Designing an antibody Fv against a putative DNA-binding protein

Our target is a putative DNA-binding protein from Desulfovibrio sp. TomC, or possibly one domain of it. The site spans several strands and neighboring loops, mixing hydrophobic and charged side chains.

Target sequence: MEPVIRRHALVGIDRARATLDGGQLYALDIVPEGLVLIRVMVDTGAQRYVLQPENGQPPRHYPFASSGLTSLGRVVWVIQEL

Starting antibody Fv: VH: EVQLVESGGGLVQPGGSLRLSCATSGYTSDFYYIHWVRQAPGKGLEWVASIMNLIDKTNYNQRFKGRFTISLDKSKRTAYLQMNSLRAEDTAVYYCASRQGSIFQYWGQGTLVTVSS VL: DIQMTQSPSSLSASVGDRVTITCRASQSLSYNGRNYLHWYQQKPGKAPKVLISYASSLQSGVPSRFSGSGSGTDFTLTISSLQPEDFATYYCQHNYGSVATFGQGTKVEIK

The two are predicted to dock like this:
Amino acid sequence: MEPVIRRHALVGIDRARATLDGGQLYALDIVPEGLVLIRVMVDTGAQRYVLQPENGQPPRHYPFASSGLTSLGRVVWVIQEL
Amino acid sequence: EVQLVESGGGLVQPGGSLRLSCATSGYTSDFYYIHWVRQAPGKGLEWVASIMNLIDKTNYNQRFKGRFTISLDKSKRTAYLQMNSLRAEDTAVYYCASRQGSIFQYWGQGTLVTVSS
Amino acid sequence: DIQMTQSPSSLSASVGDRVTITCRASQSLSYNGRNYLHWYQQKPGKAPKVLISYASSLQSGVPSRFSGSGSGTDFTLTISSLQPEDFATYYCQHNYGSVATFGQGTKVEIK
């Protein structure tokens, strides 16, 4: 349905918590896409991160050692109109 | 909705300096890039520089590194392109454009910079 | 790093013609099943406007006579029946993170 974070939302990023933990929402700089806010899942069996969009777009996969993904920090609050 | 308005273009002599402004309105997301893209008369689009709002990370086309500086004043919601040591080949319309993700969705109408004696 | 070459650089066509423009990249623009190649239209004196995103996704409000195809290094923009308002310059475009690259453009002129 609608994304968790709407287009005009304000979000708070904790840059000190950039380590990617499963199930959390992060600000990432990923190639080639650029800046995204996205939920990160960890697939330890495949040794990769799975980036899961909230709006039904296909997930993206990055090996743990990938140089194409930079974590900018964990989303820790959201302010938006409902 | 989101609007970008460039200003600060004009006539400048070779070797001179000029600062362009890109005022933004109607858009308040912290998660976007502002880019400068230029177009010389009769020529194609050429990317100049970008700044990421969240962390002020900048990137430059190698051709302009050292002469052009992009910056962002978040309180005024205005990006700047400082252009130094201008040359005749820098004559162009300068656009600012905004994207979140991969698409340049929003563009200004451009500001003309003419570098001529 | 990535170079993109459009063909042709210009063309003359009549209203009603089928027009095909190609964009070739120096390396693959496909990542995780998505093609990071976008098409823009620019009319004289105006800023560019996005037509097609991710190689084939038509933007809202863009007429269905526009279509995009291709993957990897080779991409095509097609106008199935050229209209008077379609005489413009067309650009392919790719981002690699915060760095952007445009093709040199294809000018479509009235014959």

All structures and effects on binding here are computed estimates, and none has been tested by experiment. Numbering is sequential along each chain. Binder residues are marked heavy or light, and all others belong to the target. Each step mutates the best design so far, called the reference. We begin with the starting Fv, which has no reliable placement on the target.

Is binding preserved, improved, or reduced following heavy Thr28→Val, heavy Met52→Leu and light Asn32→Tyr?

Result: Improved, by prediction, and a defined pose appears. Heavy Val28 in CDR-H1 rests against target Leu10, and heavy Leu52 in CDR-H2 meets Leu35 and Leu72. Light Tyr32 in CDR-L1 lies against Arg60 and Tyr62 and hydrogen-bonds to the His61 backbone. Matching nonpolar surfaces plausibly helps, though we cannot credit any single mutation. All three enter the reference.

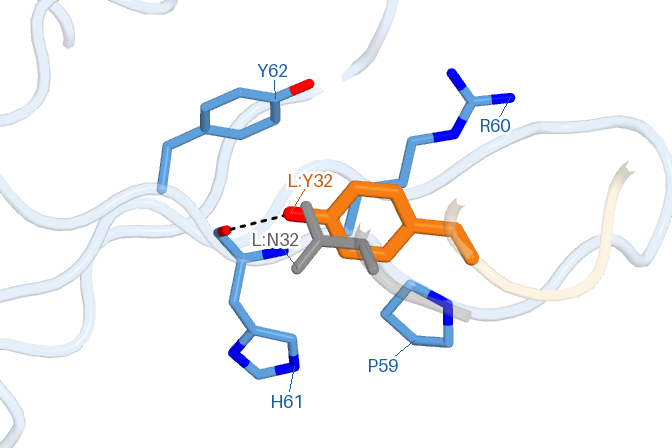
Light Asn32→Tyr beside target Pro59, Arg60, His61 and Tyr62, with the old side chain gray, the new one orange and target residues blue. Here and below, any dashes link polar atoms that lie close in one sampled model; only those that persist from model to model count as bonds in the text.

Is the variant with heavy Ser29→Asp, heavy Tyr32→Phe and light Tyr54→Asp an improvement over the reference?

Result: No, it is a predicted step backward, and the pose becomes uncertain. In the reference, heavy Ser29 has no steady partner and heavy Tyr32 only grazes Leu35. Light Tyr54 in CDR-L2 hydrogen-bonds to Glu33, so aspartate there may exchange a bond for charge repulsion.

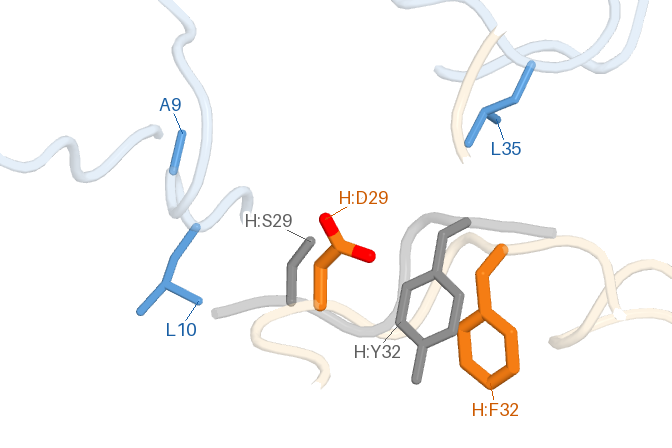
Heavy Ser29→Asp and Tyr32→Phe with target Ala9, Leu10 and Leu35.

Can you tell me whether heavy Gln100→Glu with light Tyr96→Glu leaves binding better or worse?

Result: Worse, as modeled, with no dependable pose. Heavy Gln100 in CDR-H3 only brushes Leu35, but light Tyr96 in CDR-L3 covers Val31 and Pro32. Glutamate is probably a poor substitute for a ring against that nonpolar pair.

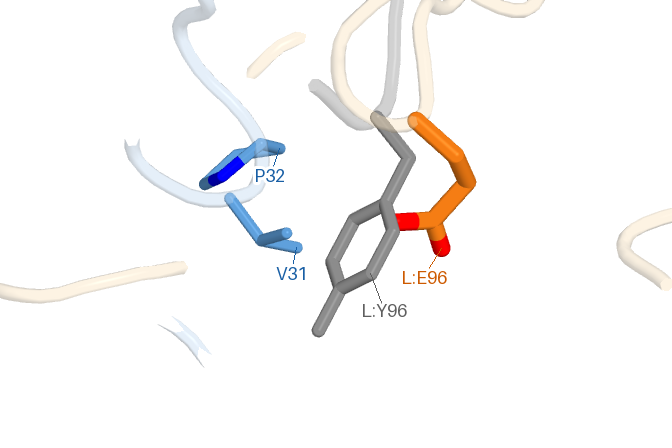
Light Tyr96→Glu with target Val31 and Pro32.

Is the combination of light Tyr31→Lys, Arg34→Tyr and Tyr54→Trp an upgrade?

Result: No, a large predicted downgrade, and the placement is unclear. Removing light Arg34 should relieve repulsion with target Arg60. However, the variant also gives up the light Tyr31 ring against Pro32 and the light Tyr54 hydroxyl that can bond to Glu33, which may outweigh any relief.

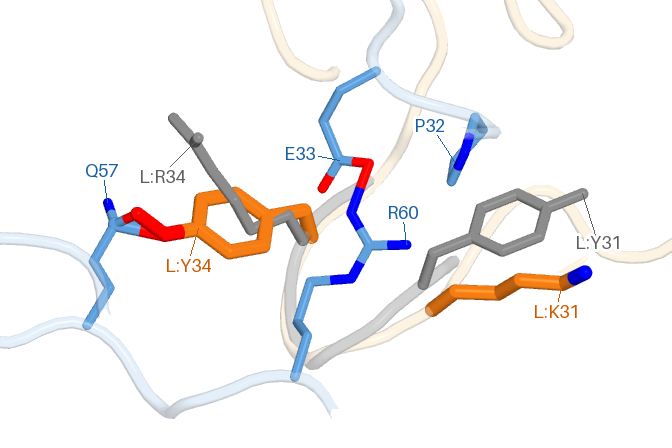
Light Arg34→Tyr and Tyr31→Lys with target Pro32, Glu33, Gln57 and Arg60.

Would heavy Lys57→Phe, heavy Gln100→Glu and light Tyr96→Glu hurt how this binder sticks?

Result: No, they should help a great deal, actually. Heavy position 57 in CDR-H2 trades a salt bridge with Asp29 for a ring lying across Asp29, Thr70 and Leu72. The pose shifts, heavy Glu100 forms a salt bridge with Arg7, and light Glu96 only skims Val31 and Pro32. Heavy Val28 and Ser29 gain hydrogen bonds to His8 and Arg7 respectively, while some other contacts with Ala27 and Leu72 disappear.

We have seen the same two glutamates do worse without the phenylalanine, so heavy Phe57 makes the difference in this background. A salt bridge can be worth surrendering, perhaps because a ring buries more nonpolar surface. All three mutations are carried forward.

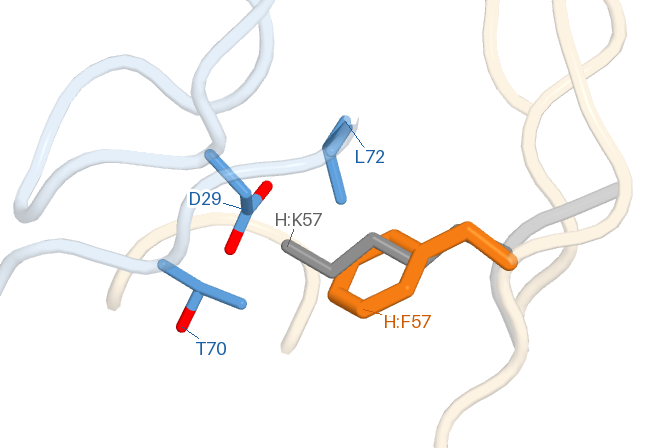
Heavy Lys57→Phe with target Asp29, Thr70 and Leu72, the old binder laid onto the new pose.

Is binding preserved, improved, or reduced following heavy Leu54→Ile, heavy Ile55→Trp and light Gly97→Asn?

Result: Greatly reduced, by prediction. Heavy Leu54 nestles among Val11, Ile13 and Leu35, whereas isoleucine makes only glancing contacts. Heavy Trp55 keeps Ile13 but trades Arg15 and Leu72 for Leu35. Light Asn97 retains the backbone bond to Pro32 and adds one to Gly34, yet the pose shifts and the CDR-H1 hydrogen bonds to Arg7 and His8 break. Local gains can come with distant losses.

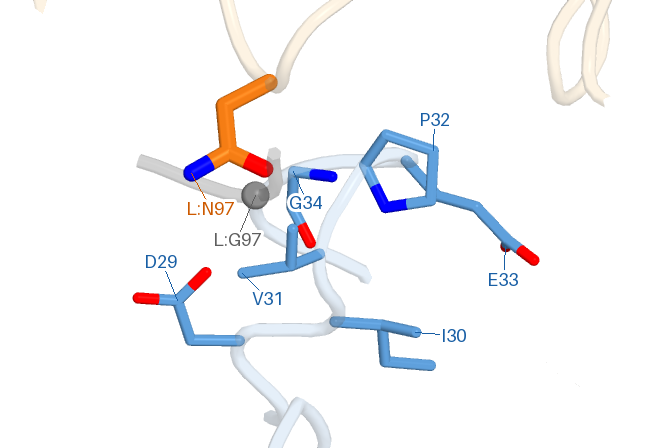
Light Gly97→Asn with target Asp29 through Gly34.

Does the variant with heavy Phe31→Leu, light Tyr31→Gly and light Gly97→Ser improve on the reference?

Result: No, predicted binding falls sharply, and no clear pose emerges. Heavy Phe31 reaches Ile5, Arg7, Val11, Leu35 and Leu37, while light Tyr31 covers Val31 and Pro32. Removing both rings probably thins the packing in both patches, and serine may crowd the backbone bond to Pro32.

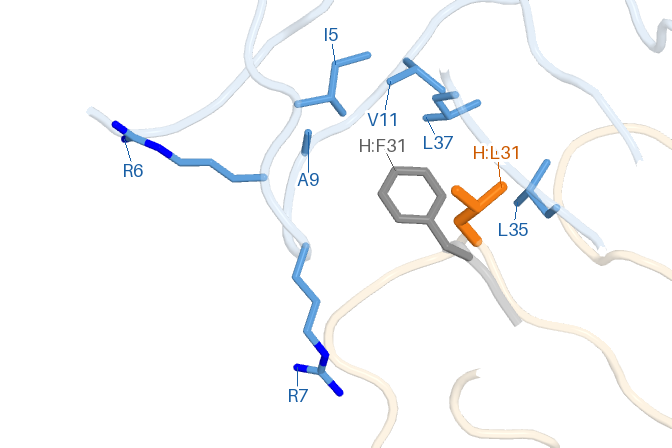
Heavy Phe31→Leu, laid onto the earlier pose, with target Ile5, Arg7, Val11, Leu35 and Leu37.

Do heavy Gly101→Asn and light Gly97→Leu leave binding better or worse than the reference?

Result: Far worse, as computed, with no settled pose. Heavy Gly101 sits at the edge of Glu33, and light Gly97 bonds backbone to backbone with Pro32. Glycine allows close approach and unusual backbone angles, either of which this target loop may demand.

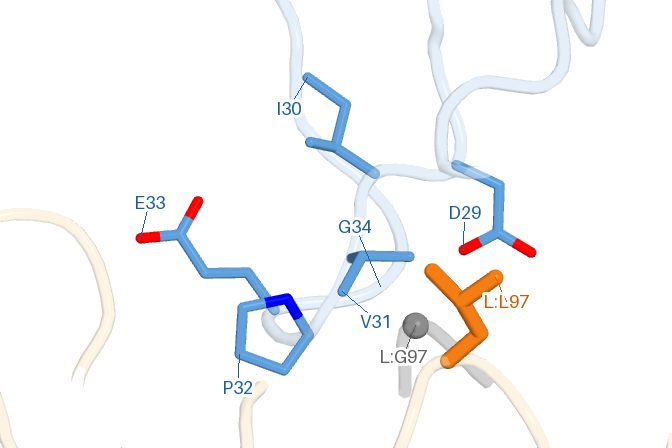
Light Gly97→Leu with target Asp29 through Gly34.

Is heavy Leu52→Ile with light Tyr31→Phe an upgrade?

Result: No, a steep downgrade in modeled binding. Heavy Ile52 still meets Leu35, and light Phe31 keeps Pro32 while exchanging Val31 for Arg60. Elsewhere, heavy Phe31 and Leu54 lose Leu35, and heavy Val28 loses its bond to His8. Even conservative mutations seem able to loosen the surrounding fit.

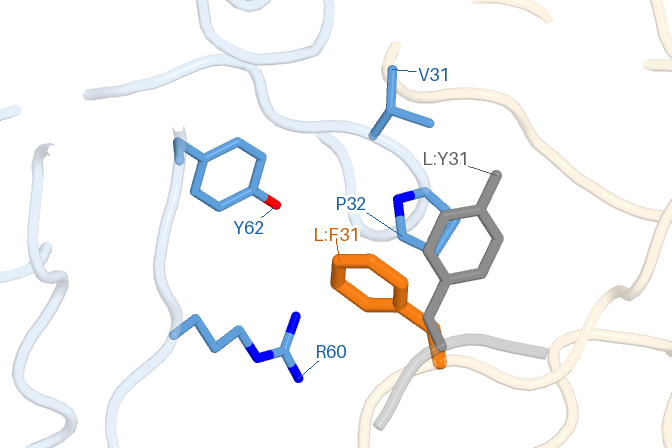
Light Tyr31→Phe with target Val31, Pro32, Arg60 and Tyr62.

Would heavy Leu52→Ile, heavy Arg99→Gln and light Gly97→Thr hurt binding?

Result: Yes, they are predicted to hurt badly, leaving the pose unresolved. Heavy Arg99 hydrogen-bonds to the Glu33 backbone, which the shorter glutamine may not reach. Isoleucine and threonine both branch near the backbone and could disturb the fit at Leu35 and Pro32.

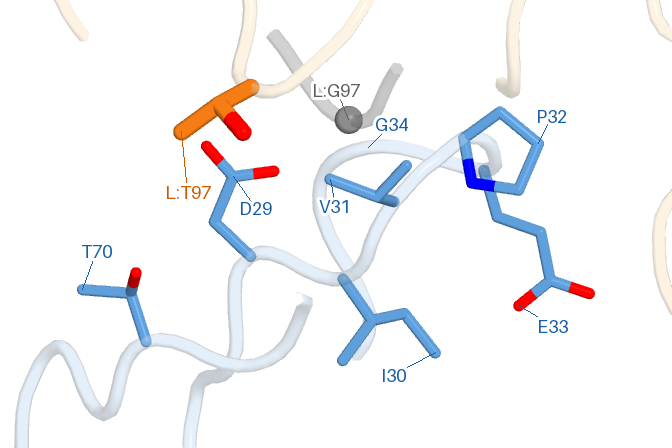
Light Gly97→Thr with target Asp29 through Gly34 and Thr70.

Is binding preserved, improved, or reduced following heavy Ile55→Val and light Val99→Arg?

Result: Improved, by prediction. The smaller heavy Val55 touches Ile13, Arg15 and Leu72 just as isoleucine does, and light position 99 in CDR-L3 has no steady target partner before or after. The contacts do not explain this gain. Both mutations join the reference.

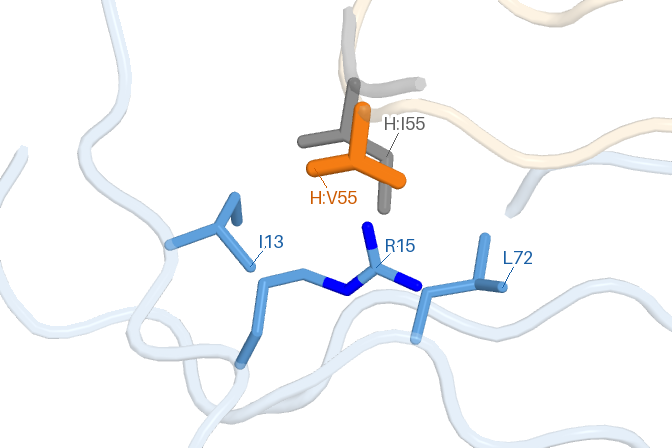
Heavy Ile55→Val with target Ile13, Arg15 and Leu72.

Is the variant with heavy Leu54→Phe, heavy Phe57→Ile and light Gly97→Leu an improvement?

Result: No, it is a long step backward in predicted binding, with no trustworthy pose. A ring at heavy 54 may fit poorly among Val11, Ile13 and Leu35, while heavy 57 loses its flat face against Asp29, Thr70 and Leu72. Leucine at light 97 could also obstruct the approach to Pro32.

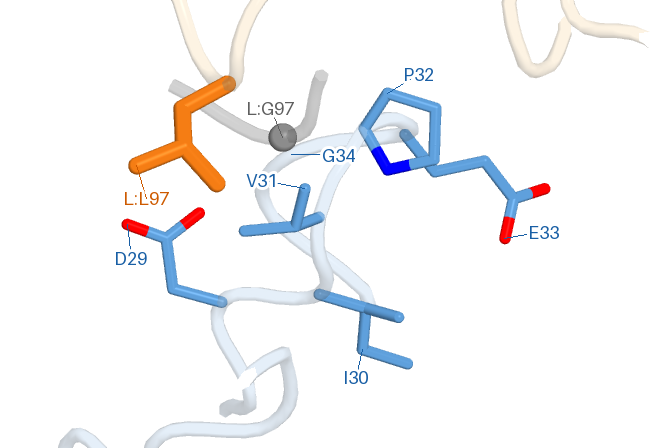
Light Gly97→Leu beside target Asp29 through Gly34.

Can you tell me whether heavy Tyr33→Phe, heavy Phe57→Trp and light Ser98→Trp leave binding better or worse?

Result: Much worse, as modeled, and the placement is uncertain. Heavy Tyr33 hydrogen-bonds to Asp29 and the Leu35 backbone, and phenylalanine lacks its hydroxyl. Heavy Phe57 and the backbone of light Ser98 also meet Asp29, so two tryptophans may overcrowd this spot.

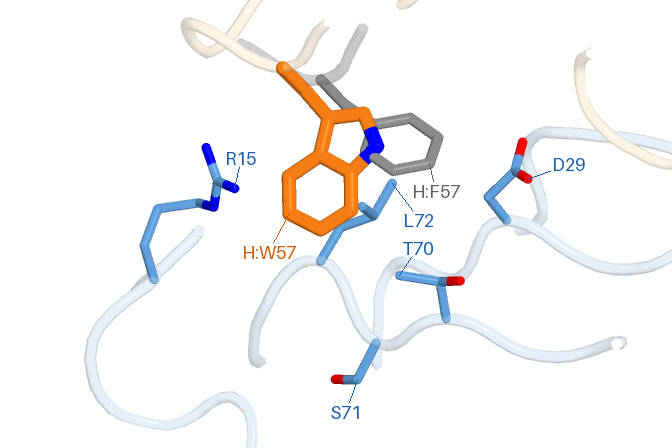
Heavy Phe57→Trp, laid onto the earlier pose, with target Arg15, Asp29, Thr70 and Leu72.

Is heavy Leu54→Ile with light Glu96→Tyr an upgrade?

Result: No, a major predicted downgrade. The restored light Tyr96 rests on Val31, but heavy Ile54 scarcely reaches Val11 and Ile13 and loses Leu35. Heavy Phe31 also loses Arg7, and heavy Tyr33 loses Gly34 and its bond to Leu35. Leucine and isoleucine are the same size, so shape may be what matters at heavy 54.

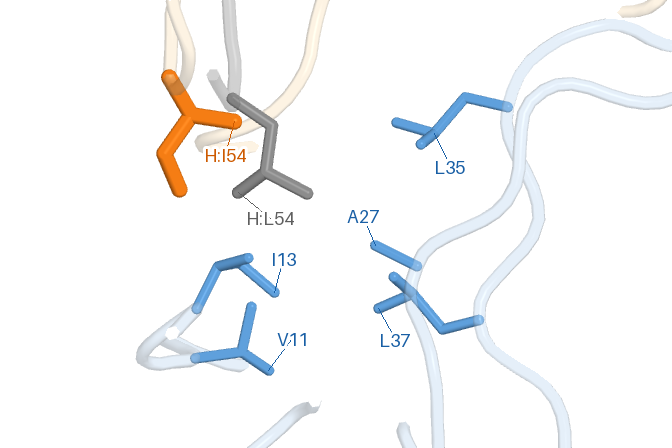
Heavy Leu54→Ile with target Val11, Ile13, Ala27, Leu35 and Leu37.

Would heavy Leu54→Val and light Tyr32→Asp hurt how the binder sticks?

Result: Yes, they are expected to hurt severely, and no firm pose remains. Valine probably cannot span Val11, Ile13 and Leu35. Aspartate might seem a natural partner for Arg60, but it removes the ring lying along that arginine and likely falls short of the His61 backbone.

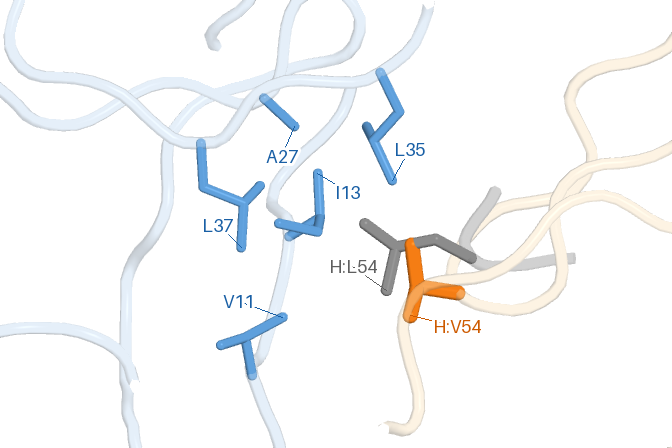
Heavy Leu54→Val with target Val11, Ile13, Ala27, Leu35 and Leu37.

Is binding preserved, improved, or reduced following heavy Leu54→Val, Asp56→Gly and Glu100→His?

Result: Sharply reduced, as computed. Heavy Val54 keeps only Ile13, heavy Gly56 loses the backbone bond to Arg15, and heavy His100 gives up the salt bridge with Arg7. Heavy Phe31 loses Arg7 too. Heavy Val55 picks up a backbone bond to Arg15 and heavy Ser29 meets His8, apparently too little compensation.

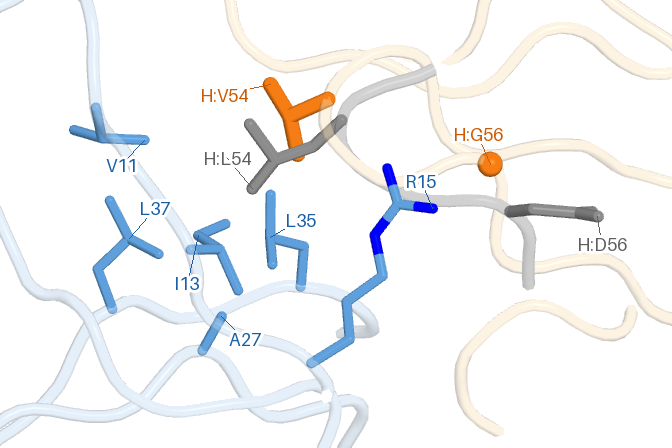
Heavy Leu54→Val and Asp56→Gly with target Val11, Ile13, Arg15 and Leu35.

Does the variant with heavy Ile34→Pro, heavy Val55→Leu and light Asn95→Val improve on the reference?

Result: No, it is a large predicted setback, without a reliable pose. Heavy Ile34 makes no steady target contact, but proline could distort the backbone beside heavy Tyr33. Heavy Leu55 may sit differently against Ile13, Arg15 and Leu72. Light Asn95 only brushes Pro32, so its contacts tell us little.

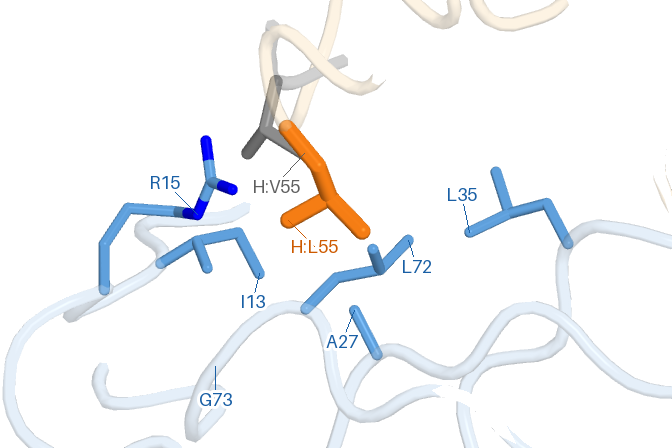
Heavy Val55→Leu, laid onto the earlier pose, with target Ile13, Arg15 and Leu72.

The best design overall therefore carries heavy Thr28→Val, Met52→Leu, Ile55→Val, Lys57→Phe and Gln100→Glu, with light Asn32→Tyr, Tyr96→Glu and Val99→Arg. It is predicted to bind far better than the start, and its interface is modeled with confidence.

Final sequence: VH: EVQLVESGGGLVQPGGSLRLSCATSGYVSDFYYIHWVRQAPGKGLEWVASILNLVDFTNYNQRFKGRFTISLDKSKRTAYLQMNSLRAEDTAVYYCASREGSIFQYWGQGTLVTVSS VL: DIQMTQSPSSLSASVGDRVTITCRASQSLSYYGRNYLHWYQQKPGKAPKVLISYASSLQSGVPSRFSGSGSGTDFTLTISSLQPEDFATYYCQHNEGSRATFGQGTKVEIK

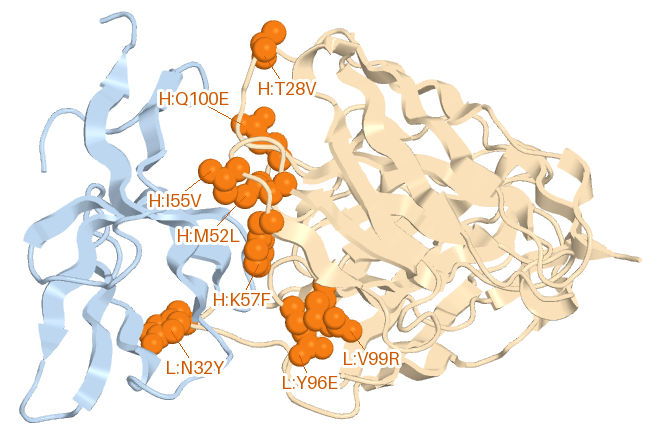
The whole final complex, target pale blue and binder pale orange, with side chains that differ from the start as orange spheres.

So what does this target want? The predictions favor closely fitted hydrophobic side chains from the heavy chain over its strands: heavy Phe31 and Leu54 around Val11 and Leu35, heavy Leu52 on Leu35, a compact heavy Val55 by Ile13, and the heavy Phe57 ring across Thr70 and Leu72. Around these, they favor polar partners, with acidic heavy Glu100 facing Arg7, heavy Tyr33 bonding to Asp29 and heavy Arg99 reaching the Glu33 backbone. Light Tyr31, Tyr32 and Tyr36 supply rings and hydrogen bonds around Pro32, Glu33 and Arg60, while light Gly97 and Ser98 bond through their backbones.

The predictions disfavor reshaping heavy Leu54, adding a side chain at light 97, stripping the rings from heavy Phe31 or light Tyr31 and Tyr32, and crowding Asp29. Each warning comes from mutations made in combination, so the blame on any one position remains an inference.